Target, an aldoketomutase from Actinomycetota: MARFLHTMVRITDPDQSRAFYEALGFTFAGDFDIVRDGQREATNYFFSLGEQESVLELTYNHDGRTYDLGTGYGHIAVGVDDLDGSLAKLREQGIEPEREPYAVREGGSRLTFVRDPDGYRIELIERR

Starting design, a 64-residue minibinder: GIEIRLHVPDSSLEFLIRHFSETLGLSKGFEKKLLKMAKKDKKSRKKVKKKLEKLMAKYYEENN

Computed backbone of the complex, before any changes:
Amino acid sequence: MARFLHTMVRITDPDQSRAFYEALGFTFAGDFDIVRDGQREATNYFFSLGEQESVLELTYNHDGRTYDLGTGYGHIAVGVDDLDGSLAKLREQGIEPEREPYAVREGGSRLTFVRDPDGYRIELIERR
Amino acid sequence: GIEIRLHVPDSSLEFLIRHFSETLGLSKGFEKKLLKMAKKDKKSRKKVKKKLEKLMAKYYEENN
Repeated sequence: MARFLHTMVRITDPDQSRAFYEALGFTFAGDFDIVRDGQREATNYFFSLGEQESVLELTYNHDGRTYDLGTGYGHIAVGVDDLDGSLAKLREQGIEPEREPYAVREGGSRLTFVRDPDGYRIELIERR
Repeated sequence: GIEIRLHVPDSSLEFLIRHFSETLGLSKGFEKKLLKMAKKDKKSRKKVKKKLEKLMAKYYEENN
């Protein structure tokens, strides 16, 4: 039986990315530097979510590079207890959802999409 | 060569032991030893961090 462990995405601003994911309920668990020939090449940041250990890694390269996400990336989905609360925290960071939260069916869970600081799309689904 | 510098508070150490044990393919027996050491005292936790750094360096040298 397979188990999902983690996904890793590359980022350009560790402080901004950390603030984004913490607003969604991710817990920062630590980081490490990859040092090549005495020079810090990259720093990897690890996050847990609830009881799920280390489900997200964020990699920052120290050389100023940027990334092209292409057309093939979709999204990841995160369930949150309080969608309006999560969105309020993101708005404090200057981040707006793609649209007002909505339910696919009346009475169902509300959802919307946001993008993290590097453009990675996140589906936010209210789950109480 | 590759050197790893791990920055983790003691409160996160057990979490990271489990994470890297899976990522590095460490045996359950070895993982259990590291977890036991992490619970002993500050000196033992420092030894665990250094051991993880060495194993991670081997991993990233071959796979990065």

The site lay mostly on the target's β-strands. The binder's first seven residues ran alongside target Asp31 to Asp37, joined by backbone hydrogen bonds, while binder Ile2, Ile4, Leu6, Met56 and Tyr60 gathered around target Phe32 and Ile34. The binder's first helix lay across a neighbouring patch that included target Ala29 and Phe46. All structures and all effects on binding described here came from computation, not experiment.

In each trial, changes were made to the binder, and the variant was compared with the parent, the best design up to that point.

The first trial changed Arg5 to Leu and Leu16 to Ile, and was predicted to diminish binding greatly. Arg5 had paired through its backbone with target Asp33 and rested against Val35, while Leu16 had only grazed target Ala29 and Phe46. The variant could not be placed reliably on the target, so there were no new contacts to explain the loss or apportion it.

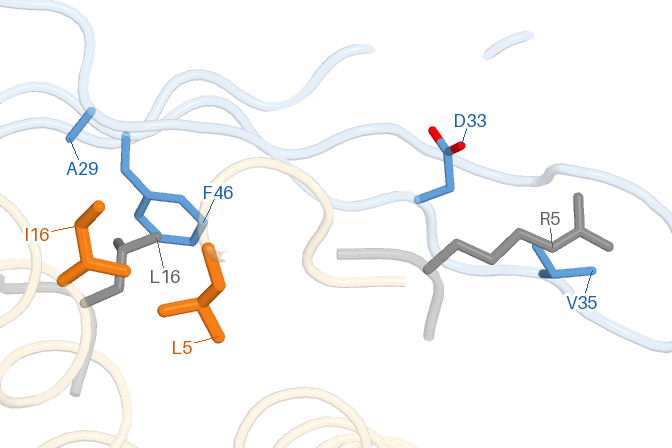
Arg5 to Leu and Leu16 to Ile, overlaid on the parent's pose near target Ala29, Asp33, Val35 and Phe46, with old side chains gray, new ones orange and target residues blue. Each close-up shows one of several predicted models, with close polar atoms joined by dashes; the text goes by what most predictions agree on, which may be fewer bonds.

Changing Leu16 to Met was predicted to boost binding. The methionine settled against target Ala29 and Phe46, probably because its flexible, unbranched chain could reach a nonpolar surface that leucine only skimmed. Binder Phe15 and His19 also gained contact with target Val55, although His19 lost its hydrogen bond to Ser54. This variant became the parent.

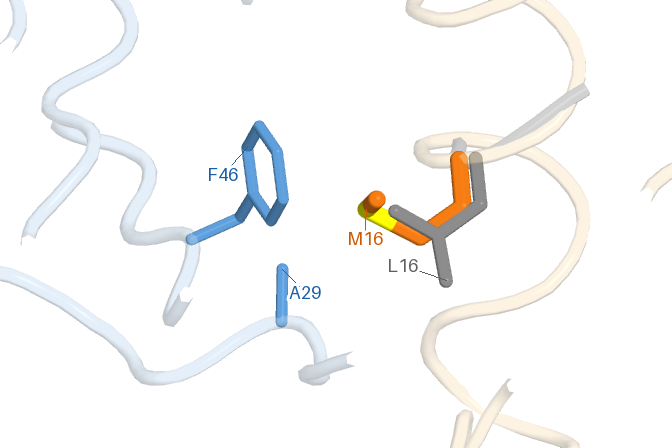
Leu16 to Met, with target Ala29 and Phe46.

The next trial combined Val8 to Phe, Pro9 to Glu and Ser12 to Asp, and ranked worse. Ser12 had lain against target Ala29 and hydrogen-bonded to its backbone, whereas aspartate lost the bond and hardly reached the residue. Phe8 made no more contact than valine had, and Glu9 found no lasting partner. Adding carboxylates near an already acidic stretch of the target may have contributed, but no change was isolated.

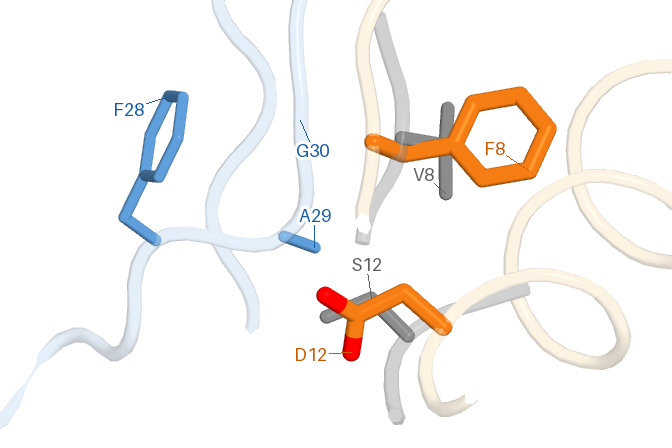
Val8 to Phe and Ser12 to Asp, with target Phe28, Ala29 and Gly30.

Leu6 to Thr, in the binder's strand, was predicted to destabilize the complex. Threonine still touched target Phe32, but being smaller and partly polar, it probably covered the ring less well. Binder Ser12 and Met16 also lost their packing against target Ala29.

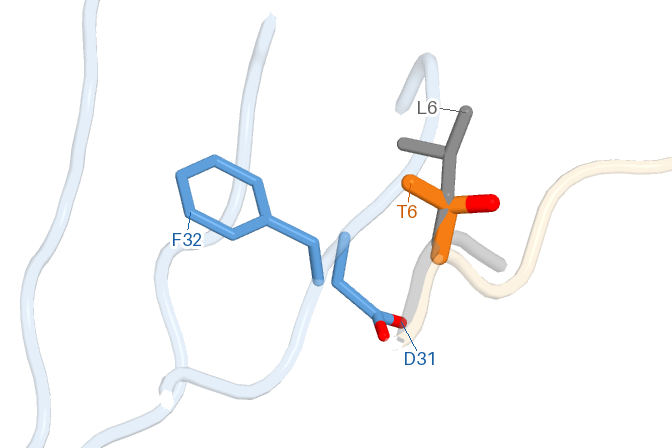
Leu6 to Thr, with target Asp31 and Phe32.

Leu6 to Phe, made together with Glu22 to Ala and Asn64 to Lys, was predicted to be deleterious. Phe6 kept the contact with target Phe32. Ala22, in the first helix, gave up a salt bridge to target Arg3 and most of the contact with target Leu5, and Lys64 lost a faint touch on target Arg36. With both a smaller and a larger residue appearing in poorer designs, leucine may have been the closer fit at position 6, although the other changes clouded this comparison.

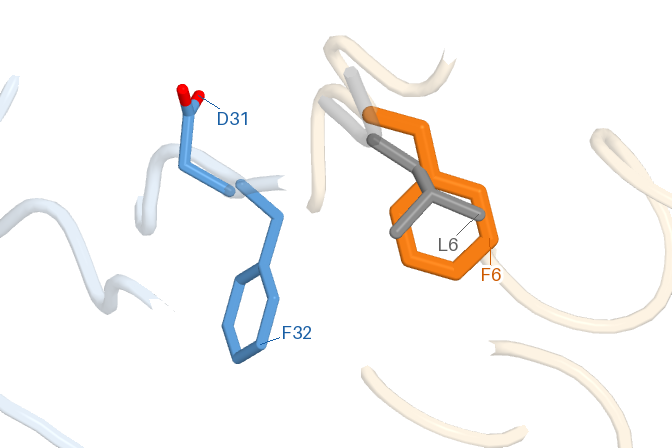
Leu6 to Phe, with target Asp31 and Phe32.

A variant carrying Ser12 to Asn, Glu22 to Ala and Tyr59 to Trp ranked below the parent. Asn12 preserved the hydrogen bond to the backbone of target Ala29 but not the packing against it. Ala22 stayed beside target Leu5 without the salt bridge, and neither aromatic residue at position 59 engaged the target consistently. Any of the three could have been responsible.

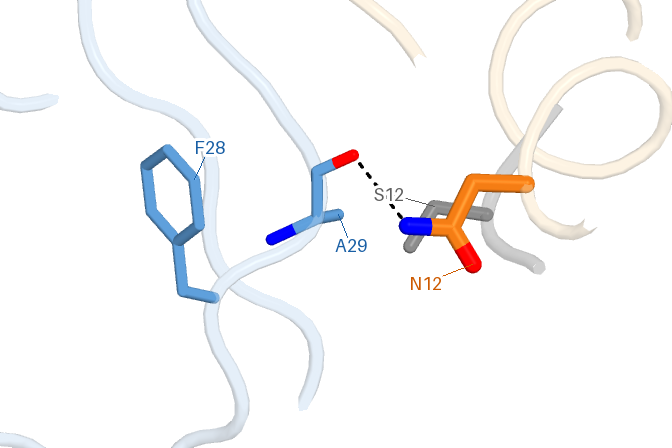
Ser12 to Asn, with target Phe28 and Ala29.

Changing Ile2 to Val, Glu3 to Tyr and Ile4 to Thr was predicted to destabilize the complex severely. Between them, the isoleucines had covered target Phe32, Ile34 and Arg36, while Glu3 paired through its backbone with Val35. No dependable binding mode emerged for the variant. Valine and threonine both suit β-strands, so the loss of hydrophobic bulk was a likelier cause than a poor tendency to form a strand.

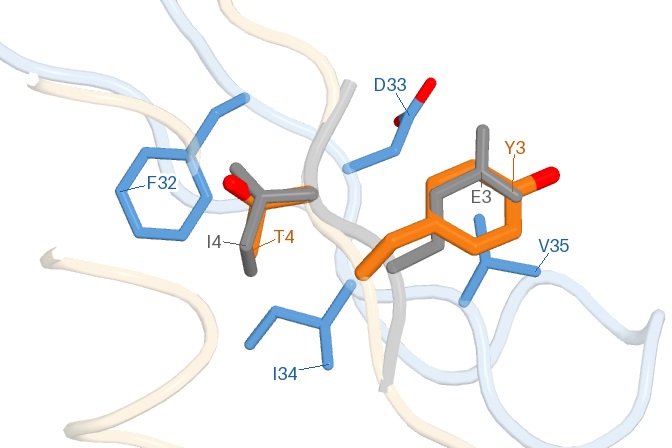
Ile4 to Thr and Glu3 to Tyr, with target Phe32, Asp33, Ile34 and Val35.

Met16 to Tyr ranked far worse. The tyrosine left target Ala29 and Phe46 for Gly30 and formed a hydrogen bond to the backbone of Asp31, while binder Ser12 lost its hold on Ala29. The rigid ring apparently did not fit the space that methionine had filled, and a new hydrogen bond did not make up for the displaced packing.

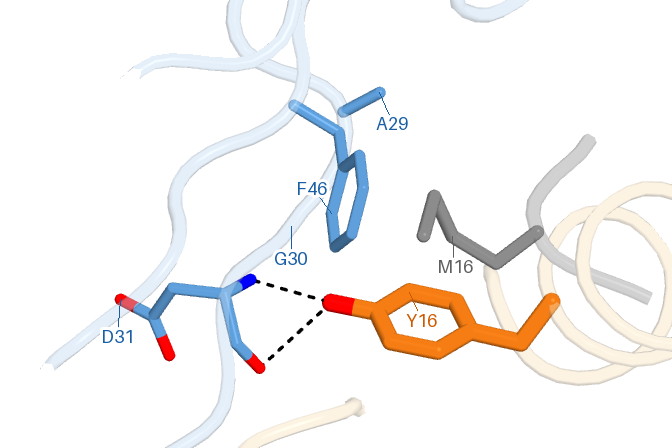
Met16 to Tyr, with target Ala29, Gly30, Asp31 and Phe46.

Val8 to Ala with Phe15 to Tyr was predicted to diminish binding sharply. Position 8 remained at the fringe of target Ala29 and Gly30. Tyr15 kept phenylalanine's contacts with target Ala29 and Ser48 and added a hydrogen bond to the backbone of Phe47, but lost Gln52 and Val55. Accommodating the hydroxyl may have pulled the ring out of position, although the smaller residue at position 8 could also have mattered.

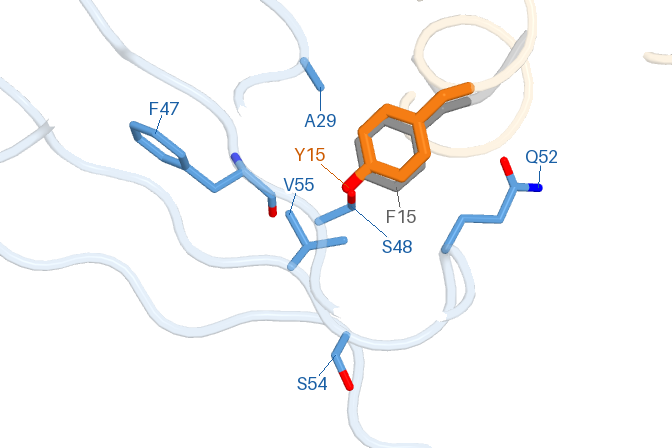
Phe15 to Tyr, with target Ala29, Phe47, Ser48, Gln52 and Val55.

Arg5 to Leu, this time alone, was predicted to be deleterious. Leucine retained both the backbone pairing with target Asp33 and the contact with Val35, so the local contacts did not explain the result, though binder Ser12 and Met16 loosened from target Ala29. One possibility was that arginine's positive charge complemented the acidic target strand even without a direct salt bridge.

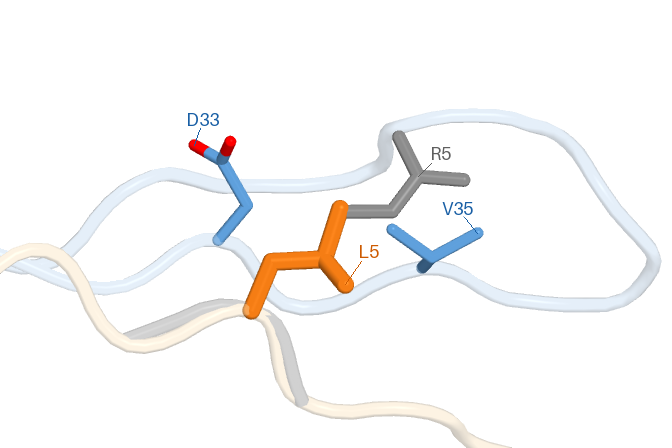
Arg5 to Leu, with target Asp33 and Val35.

Together, Leu6 to Thr, Ser12 to Leu and Tyr60 to Trp ranked far below the parent. The original residues had covered target Phe32 and Ile34 and hydrogen-bonded to Ala29, and the variant's position on the target was left uncertain. Thr6 had already been unfavorable alone. Losing the serine hydroxyl or crowding Phe32 with tryptophan may have added to that cost.

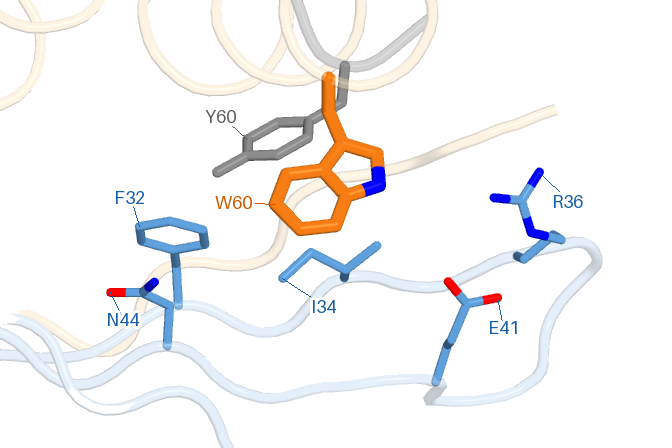
Tyr60 to Trp, with target Phe32, Ile34, Arg36, Glu41 and Asn44.

The combination of His7 to Arg, Ser11 to Lys and Ser12 to Arg was predicted to stabilize the complex. Arg7 kept the backbone pairing with target Asp31 and replaced histidine's hydrogen bond with salt bridges to Asp31 and Asp33. Arg12 still lay against target Ala29, but now hydrogen-bonded to Thr27, Ser48 and the backbone of Phe28, and binder Pro9 came to rest on Phe28. Position 11 made no lasting contact before or after. Arginine's reach and charged, hydrogen-donating tip plausibly suited both locations, though the individual contributions were not separated. All three changes passed into the new parent.

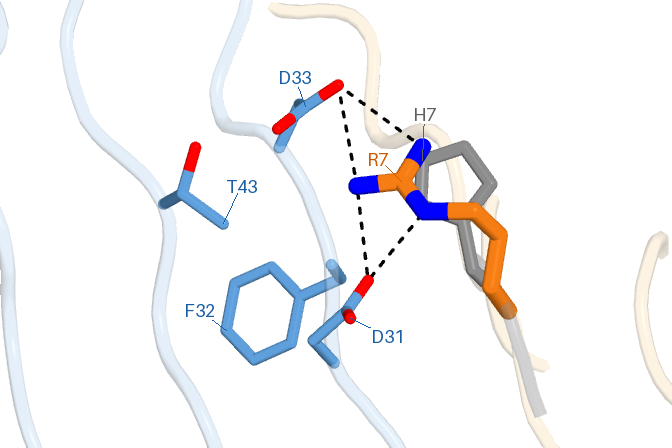
His7 to Arg, with target Asp31, Phe32, Asp33 and Thr43.

Pro9 to Arg with Met56 to Phe was predicted to be strongly deleterious. Pro9, in the loop between strand and helix, had leaned on target Phe28, and Met56, in the third helix, on target Phe32. The variant yielded no trustworthy arrangement with the target. A more mobile loop or an ill-fitting ring beside Phe32 could each have accounted for this.

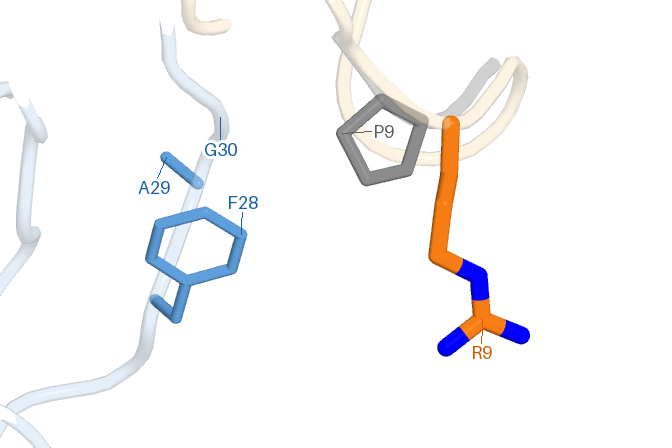
Pro9 to Arg, with target Phe28, Ala29 and Gly30.

Glu22 to Pro was predicted to destabilize the complex markedly. Proline still met target Leu5 but could not form the salt bridge to target Arg3. Farther away, binder Arg12 lost its hydrogen bonds to target Thr27 and Ser48, and Pro9 left Phe28, although binder Arg18 gained a salt bridge to target Glu53. Proline lacks the backbone NH that a helix uses, so a distorted first helix could explain these distant effects.

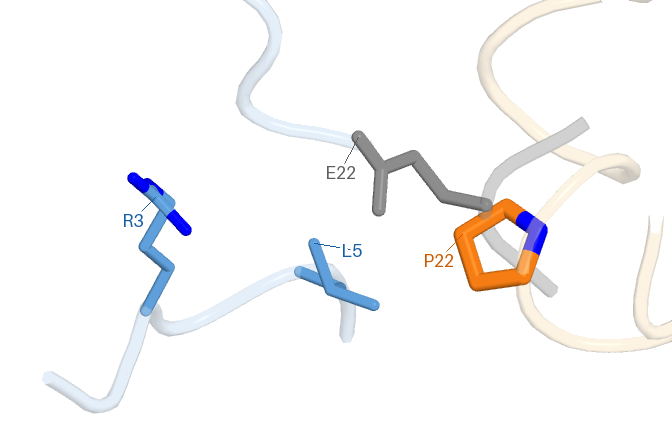
Glu22 to Pro, with target Arg3 and Leu5.

Changing Ile4 to Phe and His19 to Thr ranked much worse. Ile4 had fitted against target Phe32 and Ile34, and His19, on the first helix, against target His6, Phe46 and Val55. The variant found no well-defined seat on the target. It had altered both packing regions at once, perhaps overfilling one and leaving a gap in the other.

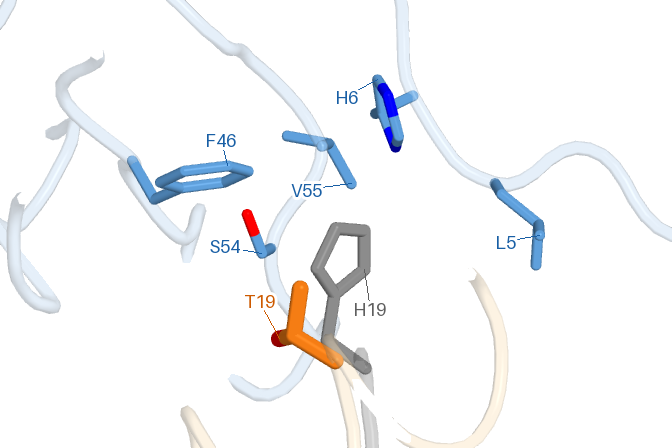
His19 to Thr, with target Leu5, His6, Phe46, Ser54 and Val55.

Arg5 to Leu, made on the parent that now carried Arg7 and Arg12, was predicted to diminish binding substantially. Leucine kept the backbone pairing and touched both Asp33 and Val35 of the target, but binder Pro9 lost target Phe28 and Arg12 lost its bond to Thr27. The repeated penalty supported a preference for positive charge here, though the contacts did not establish the cause.

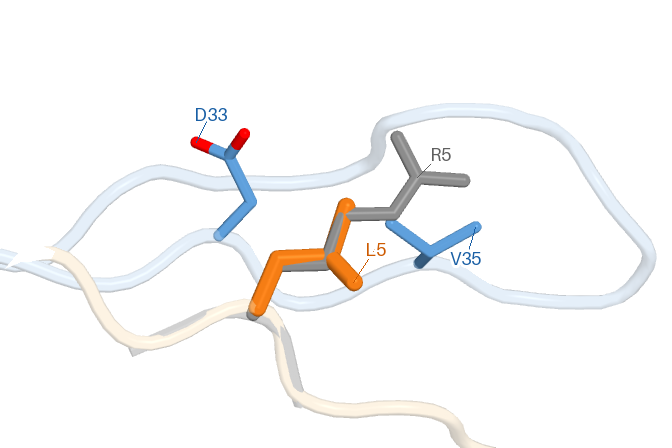
Arg5 to Leu in the parent containing Arg7, with target Asp33 and Val35.

Glu22 to Ala with Lys46 to Glu was predicted to be beneficial. Ala22 lost the salt bridge to target Arg3 and only brushed target Leu5, and binder position 46, in the third helix, had no stable contact in either form. The contacts therefore did not explain the gain. Alanine favors helices, and a glutamate might have eased repulsion within the lysine-rich third helix. Both changes were carried forward. Since the salt bridge proved dispensable here, its loss probably was not the main problem with Pro22 or the earlier Ala22 variants.

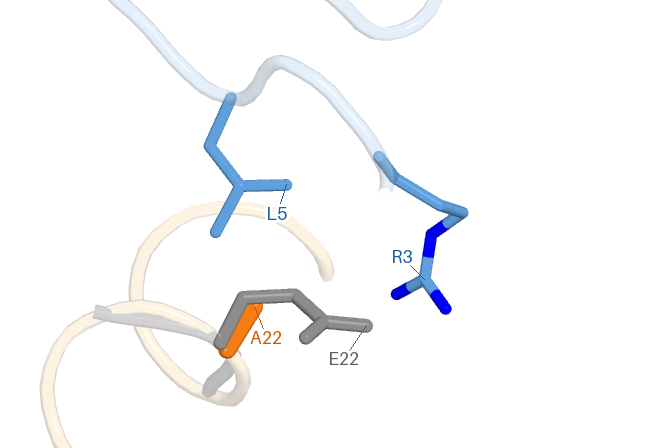
Glu22 to Ala, with target Arg3 and Leu5.

Lys43 to Arg was predicted to be essentially neutral. Neither side chain at this third-helix position held a contact with the target, and the charge was conserved. The parent was retained.

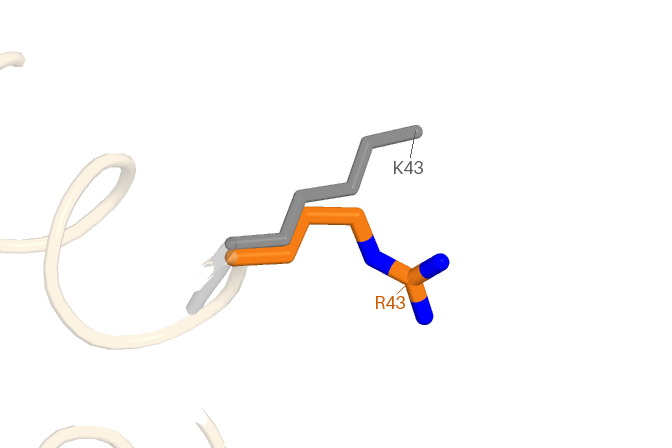
Lys43 to Arg, with no target residue close enough to be drawn.

Pro9 to Met, Arg12 to Tyr and Asn64 to Glu together ranked far worse. Met9 only skimmed target Phe28, where proline had sat closely. Tyr12 lay against target Thr27 and Ala29 but made none of arginine's hydrogen bonds, and position 64 stayed marginal to target Arg36. Binder Phe15 and His19 also left target Val55, with His19 shifting to Ser54 and Glu57. The lost bonds and the loss of proline's rigidity were both plausible causes.

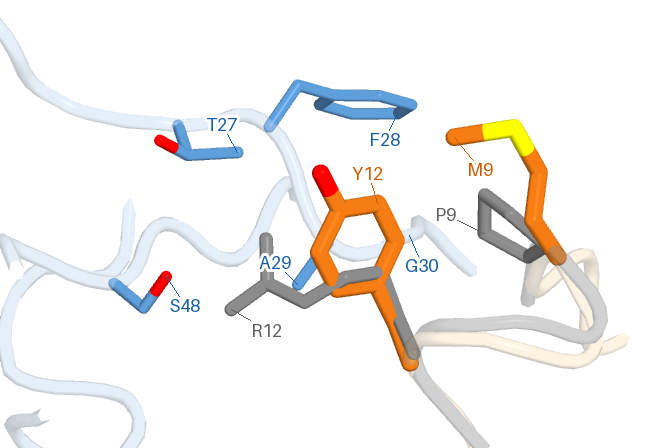
Arg12 to Tyr and Pro9 to Met, with target Thr27, Phe28, Ala29, Gly30 and Ser48.

The best design overall had this sequence: GIEIRLRVPDKRLEFMIRHFSATLGLSKGFEKKLLKMAKKDKKSREKVKKKLEKLMAKYYEENN

It carried His7 to Arg, Ser11 to Lys, Ser12 to Arg, Leu16 to Met, Glu22 to Ala and Lys46 to Glu. It ranked far better than the starting design, and its interface was predicted with confidence.

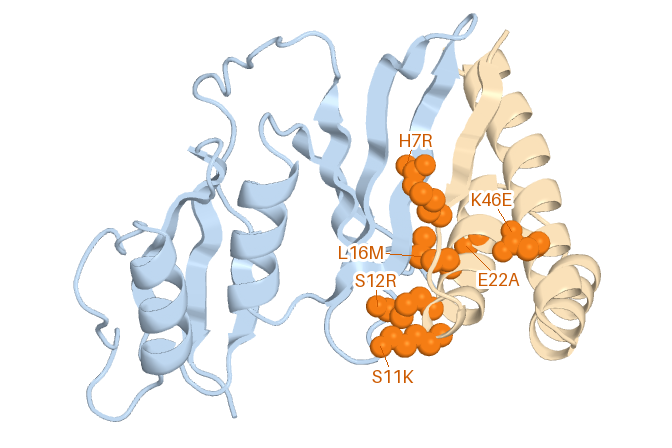
The whole final complex, with the target pale blue, the binder pale orange and the side chains that differ from the start as orange spheres.

For this target, the predictions favored a binder strand paired with the backbone of target Asp31, Asp33, Val35 and Asp37. Aliphatic side chains at binder Ile2, Ile4 and Leu6, backed by Met56 and Tyr60, covered target Phe32 and Ile34, while arginines at binder positions 5 and 7 lay along the acidic strand. On the first helix, they favored flexible, nonpolar Met16 against target Ala29 and Phe46, flanked by the rings of binder Phe15, His19 and Phe20. The best design also had a long hydrogen-bond donor, Arg12, reaching target Thr27, Phe28 and Ser48, and a compact Pro9 against Phe28.

The clearest changes to avoid, each predicted to be deleterious alone, were leucine at binder position 5, threonine at 6, tyrosine at 16 and proline at 22. Combined changes also argued, less directly, against resizing the residues around target Phe32, replacing binder Pro9 or His19, adding a hydroxyl to Phe15, or placing an acid at position 12. Throughout, the predictions favored well-fitted packing and an intact helix over a new hydrogen bond gained at their expense.